# Refining a minibinder against a histidine triad protein

The starting design is a helical minibinder of 94 residues, set against a histidine triad nucleotide-binding protein from a Chloroflexota bacterium. Every structure and binding outcome described here is computed, not measured.

Target sequence: MTPDSDPECIFCKIVGGQIPAAVIYKNDQVTAFRDINPQMPLHVLVVPNKHVANTEVLEPQHDALVGAVVRAARDIARQEGVAERGYRLVINTGRDALNTVPHLHMHMLASCAMSSARRQARSPCLSGRRAATRPRKPTVPSTPART

Starting design: QTLVEAYARFRPFFERLRAEYRRRRGNRPELSQKERQRLIVAAAEELLKYNEKLPPDASEEEEERIYQEYERDLGKYFSRPEVIEVLGDPHFLQ

The two are predicted to dock like this:
């Protein structure tokens, strides 16, 4: 019997609410939240609520769950205004693919602001209250790396 | 309030960890996946605790003081090779 949650998994703690994240979508099967280190203007992690370690452990009984993850991404794309212009869905598997958290997660990546740009001016990638809006004094790298 | 907001507030600290991570030459600590995940959870919980000390409109002086407490109280922990290896990786939550 496989437990539905792992107390040592940070994504399980986000799903359960023990670690607060910028959750933008949640239903009985799926939770999605913004990546803390976005690689594109829109970078969302879409995860099953059930703890499933990675793609390599998937079995037929997970098919509906994986489908729910992908459908949630489509719903999110509509909410975020990127459905028409496009987005990427990526699941990384293994260390060479830069997967570091052993809880299945799908990256949703988009390069542009939502179709509701005025309403989304406070989107997480452009939020004005973040520490990123309080820059440190310009830091010149000590010396350019050379040799 | 959220991990994203806390991380953004303390980003300069994590940028220093990344610099240390990149300076490594070859010796990498051997860490189990379980130990990596414990470090990530512990770091997230500590970061959120320090973020709660900052009022939403903290002055620059208040933010600097909390940064100094954060660095002092966690500096020993975050100077450990295993912590640098895990949290200095820019992909540590990917």

On the binder's first helix, L3, V4 and Y7 gather around target I36. Its second helix lays I40 and V41 against target I10, rests L48 on target P20, and pairs R38 with target E8 in a salt bridge. The binder's tail, H91 to Q94, hydrogen-bonds through its backbone to target T100, while L93 lies against target I10 and I36.

Each round edits the parent, meaning the best design so far, and is compared with it. Edited positions always belong to the binder.

## The helices and the rim of the interface

Round 1 changes Q to H at position 1, R to I at position 11, Q to S at position 33 and L to M at position 48. Predicted binding is much weaker. The short serine gives up most of glutamine's contact with target P102, while M48 still rests on target P20, position 1 still grazes it, and position 11 has no lasting contact. Lost packing may contribute, but no edit can be singled out.

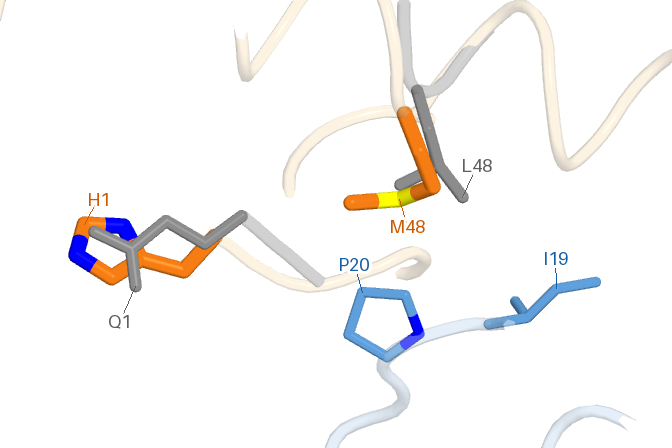
L to M at position 48 and Q to H at position 1, with old side chains gray, new ones orange, and target I19 and P20 blue. The close-ups each come from a single predicted structure, whose polar contacts are dashed; only those that persist from model to model count as bonds in the text.

Round 2 combines P to W at position 12 with Y to M at position 67. Computed binding goes up, and this becomes the parent. Position 12 loses its contact with target R136, and neither residue at 67 steadily touches the target. Binder E45 gains a salt bridge to target K13, so the benefit may be indirect.

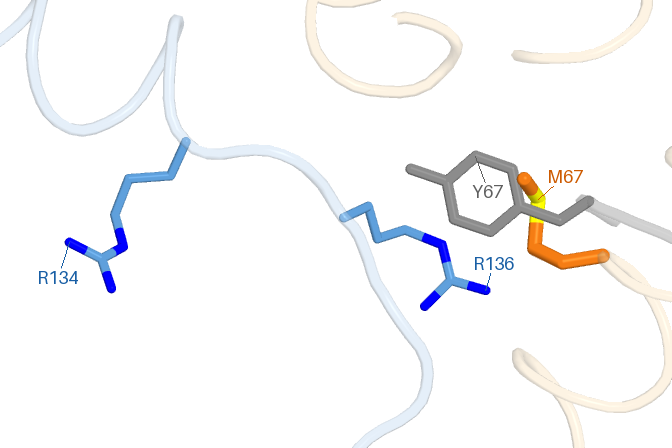
Y to M at position 67, shown with target R134 and R136.

Round 3, L to E at position 48, is predicted to destabilize the complex greatly. Leucine covers the nonpolar ring of target P20, whereas the glutamate variant cannot be placed reliably on the target. A likely reason is the cost of stripping water from a charged group beside a surface that cannot compensate for it.

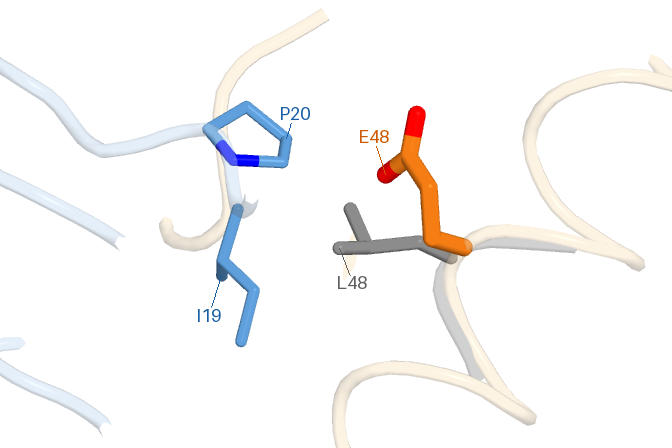
L to E at position 48, beside target I19 and P20.

## The tail and the helices around it

Round 4 changes Q to L at position 1 and L to M at position 93, and predicted binding is weaker. Position 1 still only brushes target P20, and methionine keeps leucine's contacts with target I10 and I36. The binder shifts on the target, but these contacts do not reveal which edit is responsible.

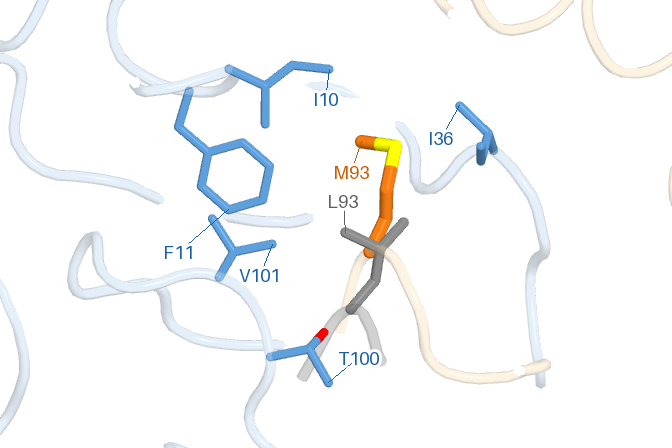
L to M at position 93, among target I10, F11, I36, T100 and V101.

Round 5 makes the edit W to P at position 12, which is predicted to stabilize the complex and is kept. Neither residue holds a target contact here, so the interface offers no explanation. The new parent differs from the start only by M67, suggesting that methionine supplied the gain in round 2. An edit inherited from a successful group need not be helpful itself.

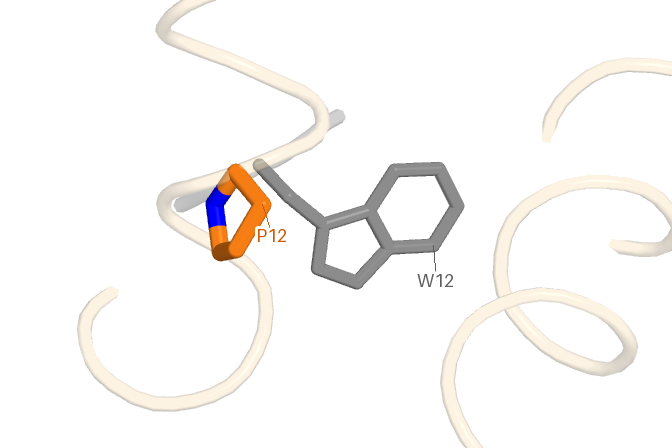
W to P at position 12, with no target residue near enough to draw.

Round 6 brings R to A at position 38, V to N at position 41, P to L at position 90 and F to T at position 92. Computed binding drops sharply, and no dependable arrangement emerges. Alanine cannot keep the salt bridge to target E8, and asparagine puts a polar group where valine meets target I10 and K13. Either could hurt, as could disturbing the tail near target N37 and T100.

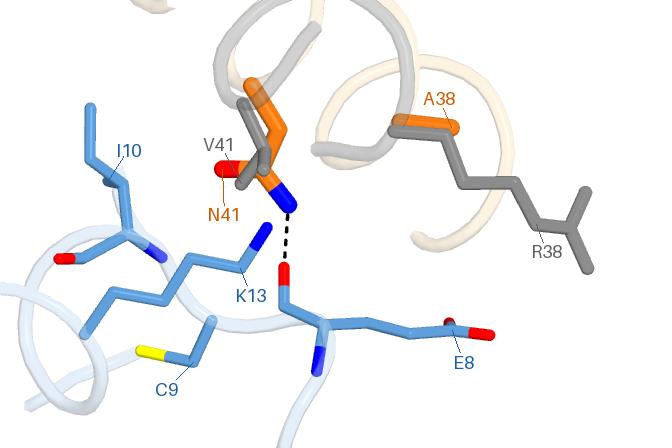
V to N at position 41 and R to A at position 38, with target E8, C9, I10 and K13.

Round 7 tests L to M at position 93 alone. Predicted binding is essentially unchanged, so the parent stays. Flexible, nonpolar methionine covers target I10 and I36 as leucine does, and new hydrogen bonds from binder P90 and Q94 to target N37 bring no clear gain. The loss in round 4 therefore seems to come from L1 or from the pairing.

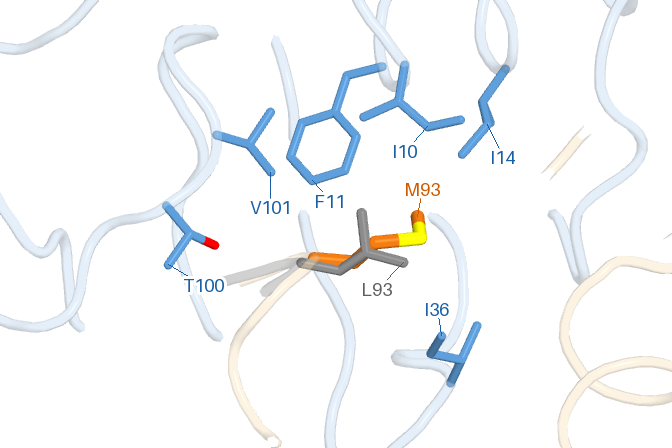
L to M at position 93, with target I10, F11, I14 and I36.

Round 8 changes E to Y at position 45, L to Y at position 48, L to V at position 93 and Q to E at position 94. Predicted binding is far weaker, with the binder's placement uncertain. Tyrosines remove the charge facing target K13 and add bulk at target P20. Valine has less reach toward target I10 and I36, and glutamate brings a negative charge where glutamine hydrogen-bonds to acidic target D35. Each is a plausible cost.

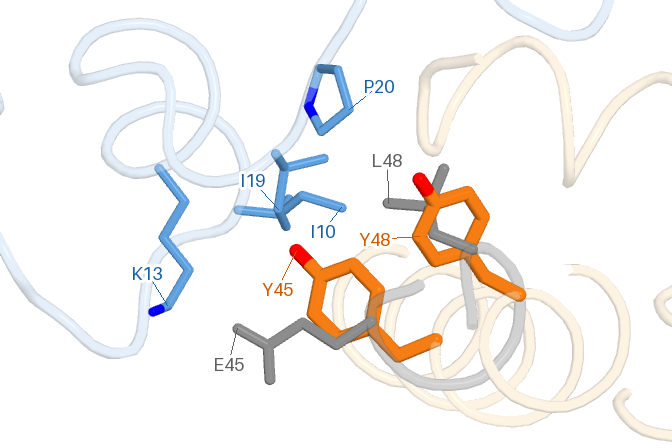
E to Y at position 45 and L to Y at position 48, laid onto the parent's pose near target I10, K13, I19 and P20.

## The second helix and the supporting scaffold

In round 9, Q to N at position 37, computed binding goes down. Asparagine still touches target P102 but loses the hydrogen bond to the backbone of target T100, probably because it is one carbon shorter. The tail also rearranges its bonds, and binder E45 leaves target I19.

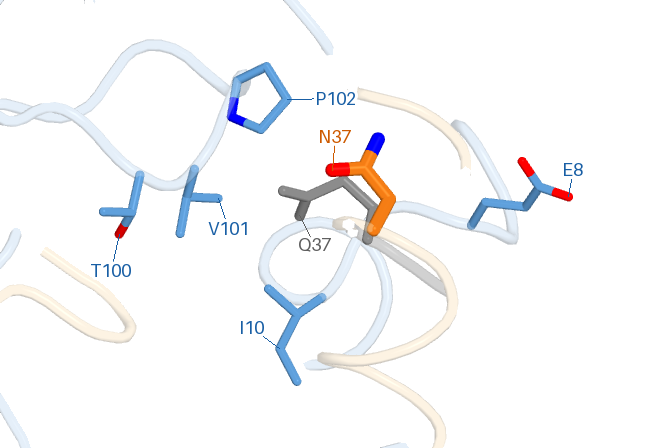
Q to N at position 37, near target T100, V101 and P102.

Round 10, E to I at position 63, is predicted to destabilize the complex severely. Although E63 pairs with target R134 in the starting design, it has no stable contact in the parent, and neither does isoleucine. Elsewhere, contacts with target I19, V101 and P102 are lost as others form. The edit may act through the binder's own structure, but local contacts do not explain it.

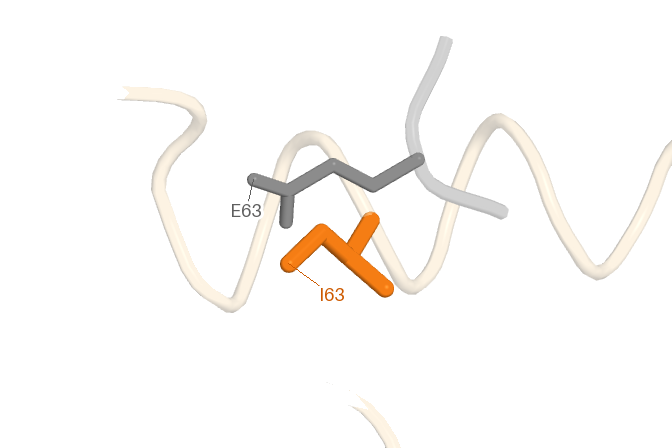
E to I at position 63, with no target residue within drawing range.

Round 11 combines Q to N at position 37, E to L at position 46, V to I at position 83 and L to M at position 93. Predicted binding is stronger, and all four edits pass into the parent. Binder N37 again lacks the bond to target T100, while M93 keeps the nonpolar packing and bonds to T100 through its backbone, in place of binder F92. Binder Q94 gains contacts with target D35 and the backbone of target N37.

Neither L46 nor I83 steadily touches the target. Since the edit at 37 alone is unfavorable and the one at 93 alone is neutral, the gain presumably involves one or both scaffold edits, or the combination.

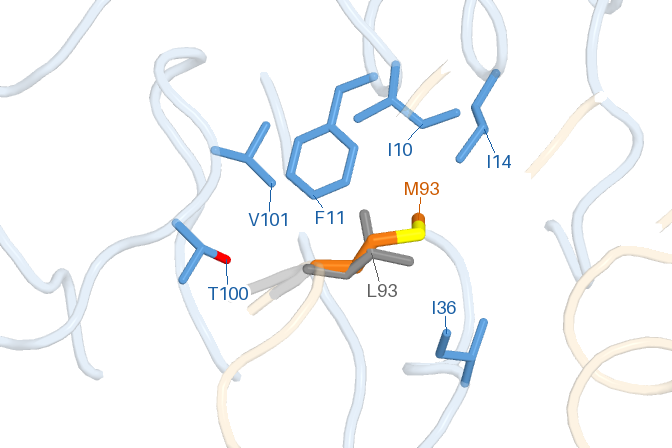
L to M at position 93, surrounded by target I10, F11, I14, I36, T100 and V101.

Round 12 changes V to Q at position 4, and computed binding holds level. Glutamine keeps the contact with target I36, reaches target A21, A22 and R34, and hydrogen-bonds to the backbones of the latter two. Those bonds may only repay the ones glutamine gives up with water. The edit is not kept.

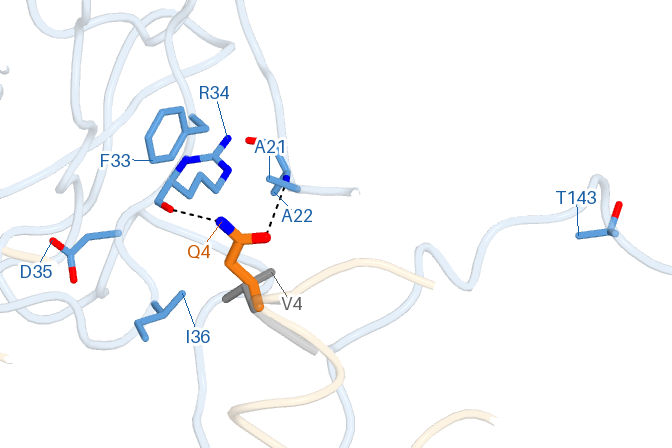
V to Q at position 4, with target A21, A22, R34 and I36.

Round 13, F to Y at position 78, makes no appreciable difference to predicted binding. Neither ring has a persistent target contact, so the added hydroxyl apparently finds no partner across the interface. The parent retains F78.

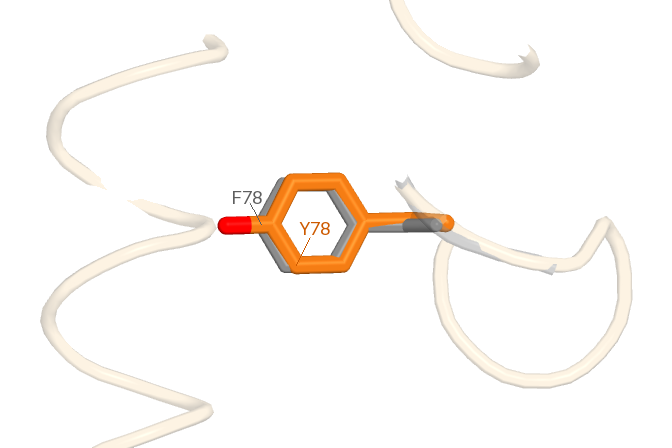
F to Y at position 78, with no target residue close enough to show.

## The tail at the histidine-lined pocket

Round 14 pairs K to R at position 34 with M to H at position 93. Computed binding falls steeply. Binder R34 forms a salt bridge with target E8, but H93 loses the packing on target I10 and I36 and the bond to target T100, merely skimming target D35. Binder H91 and Q94 lose hydrogen bonds too. The polar ring at a nonpolar site is the likelier cause, although it is not tested alone.

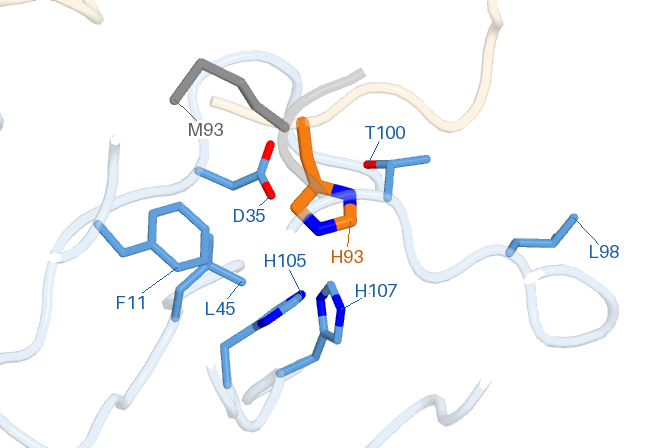
M to H at position 93, with target F11, D35, T100, H105 and H107.

With F to L at position 92 in round 15, predicted binding stays about the same, and the parent stands. Leucine makes only glancing contact where phenylalanine leans on target I36. Binder K34 gains a salt bridge to target E8 and binder Q94 meets target H107, perhaps offsetting that loss.

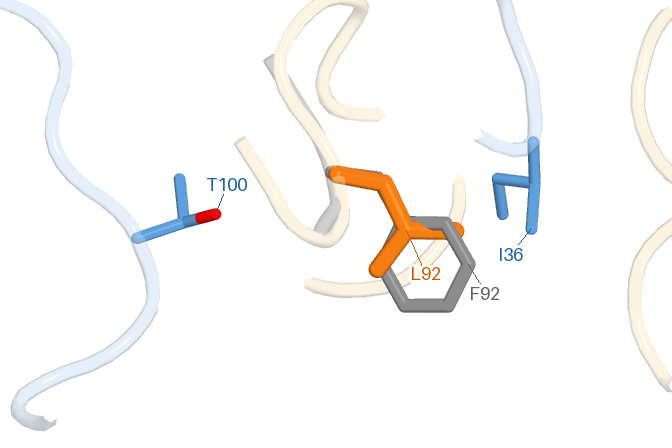
F to L at position 92, beside target I36 and T100.

Round 16 changes Y to R at position 7, R to D at position 38, P to E at position 90 and Q to V at position 94. The set is predicted to destabilize the complex greatly, leaving no trustworthy pose. Judging from the parent, it removes an aromatic ring from target I36, sets a like charge against target E8, and deletes the amide that bonds to target D35. Their shares cannot be separated.

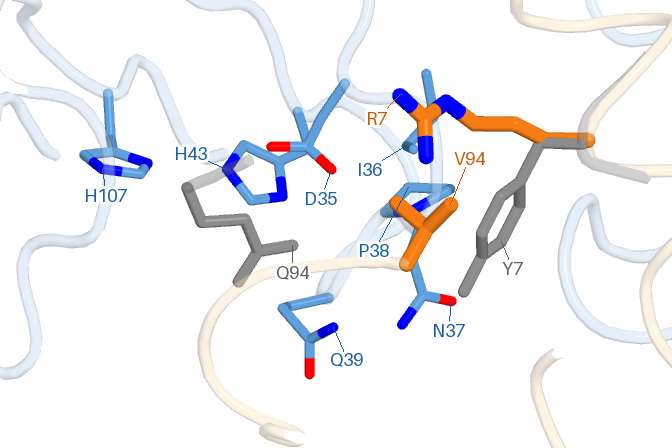
Q to V at position 94 and Y to R at position 7, laid onto the parent's pose near target D35, I36, N37 and H107.

Round 17 makes the edits R to F at position 38 and Q to H at position 94. Predicted binding is much weaker, and the binder's position is unresolved. Phenylalanine cannot form the salt bridge with target E8, and a rigid histidine ring may not reproduce glutamine's hydrogen bonds to target D35 and N37.

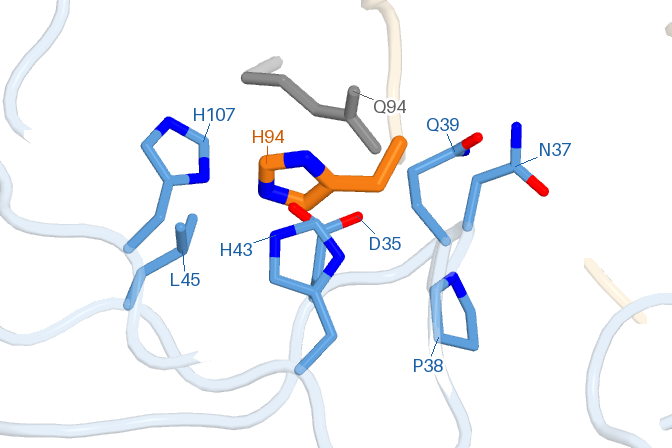
Q to H at position 94, laid onto the parent's pose among target D35, N37, H43 and H107.

Round 18 changes Q to N at position 1, L to A at position 3, Y to F at position 7 and Q to E at position 94. Computed binding goes down. Position 1 remains peripheral, while A3 keeps its backbone bond to target P20 but no longer reaches target I19 or I36. Binder F7 loses touch with target N37, and M93 with target I10. Binder E94 stays bonded to target T100 but sits near the like charge of target D35. Lost packing and repulsion may both contribute.

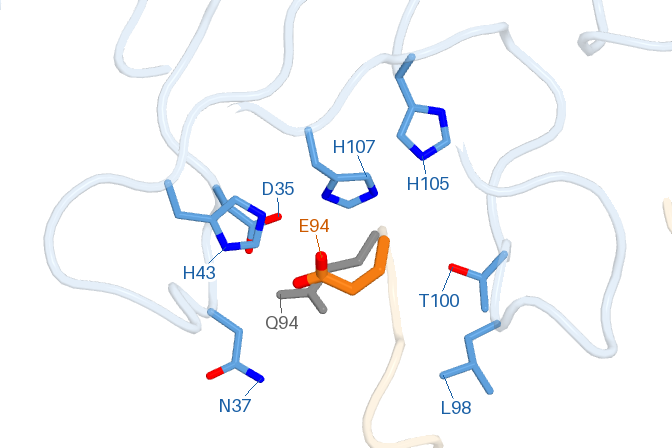
Q to E at position 94, with target D35, N37, T100 and H107.

## The interface as a whole

The best design is the one from round 11, with predicted binding far stronger than at the start. It carries M67 from round 2 together with N37, L46, I83 and M93.

Final design: QTLVEAYARFRPFFERLRAEYRRRRGNRPELSQKERNRLIVAAAELLLKYNEKLPPDASEEEEERIMQEYERDLGKYFSRPEIIEVLGDPHFMQ

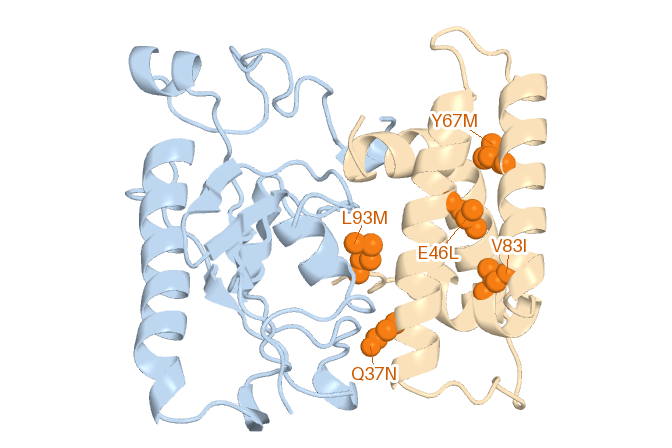
The final complex, with the target pale blue, the binder pale orange, and side chains that differ from the start as orange spheres.

The predictions favor nonpolar cover for target I10 and I36, supplied by binder L3, Y7, I40, V41 and either leucine or methionine at 93. They also favor a nonpolar residue at binder position 48, against target P20, and a tail whose backbone bonds to target T100. Around this core, binder R38 and E45 complement target E8 and K13, and the neutral amide of binder Q94 bonds to target D35 and N37. Most of these side-chain preferences are inferred from contacts and grouped edits.

Binder positions 4, 78 and 92 tolerate the substitutions tried, and extra contacts alone do not ensure stronger predicted binding. Positions away from the target still matter, with methionine apparently favored at 67 and isoleucine strongly disfavored at 63. The predictions also argue against glutamate at 48 and against shortening Q37 on its own. Less directly, they disfavor histidine at 93, trimming L3, removing the positive charge at 38, or replacing glutamine at 94.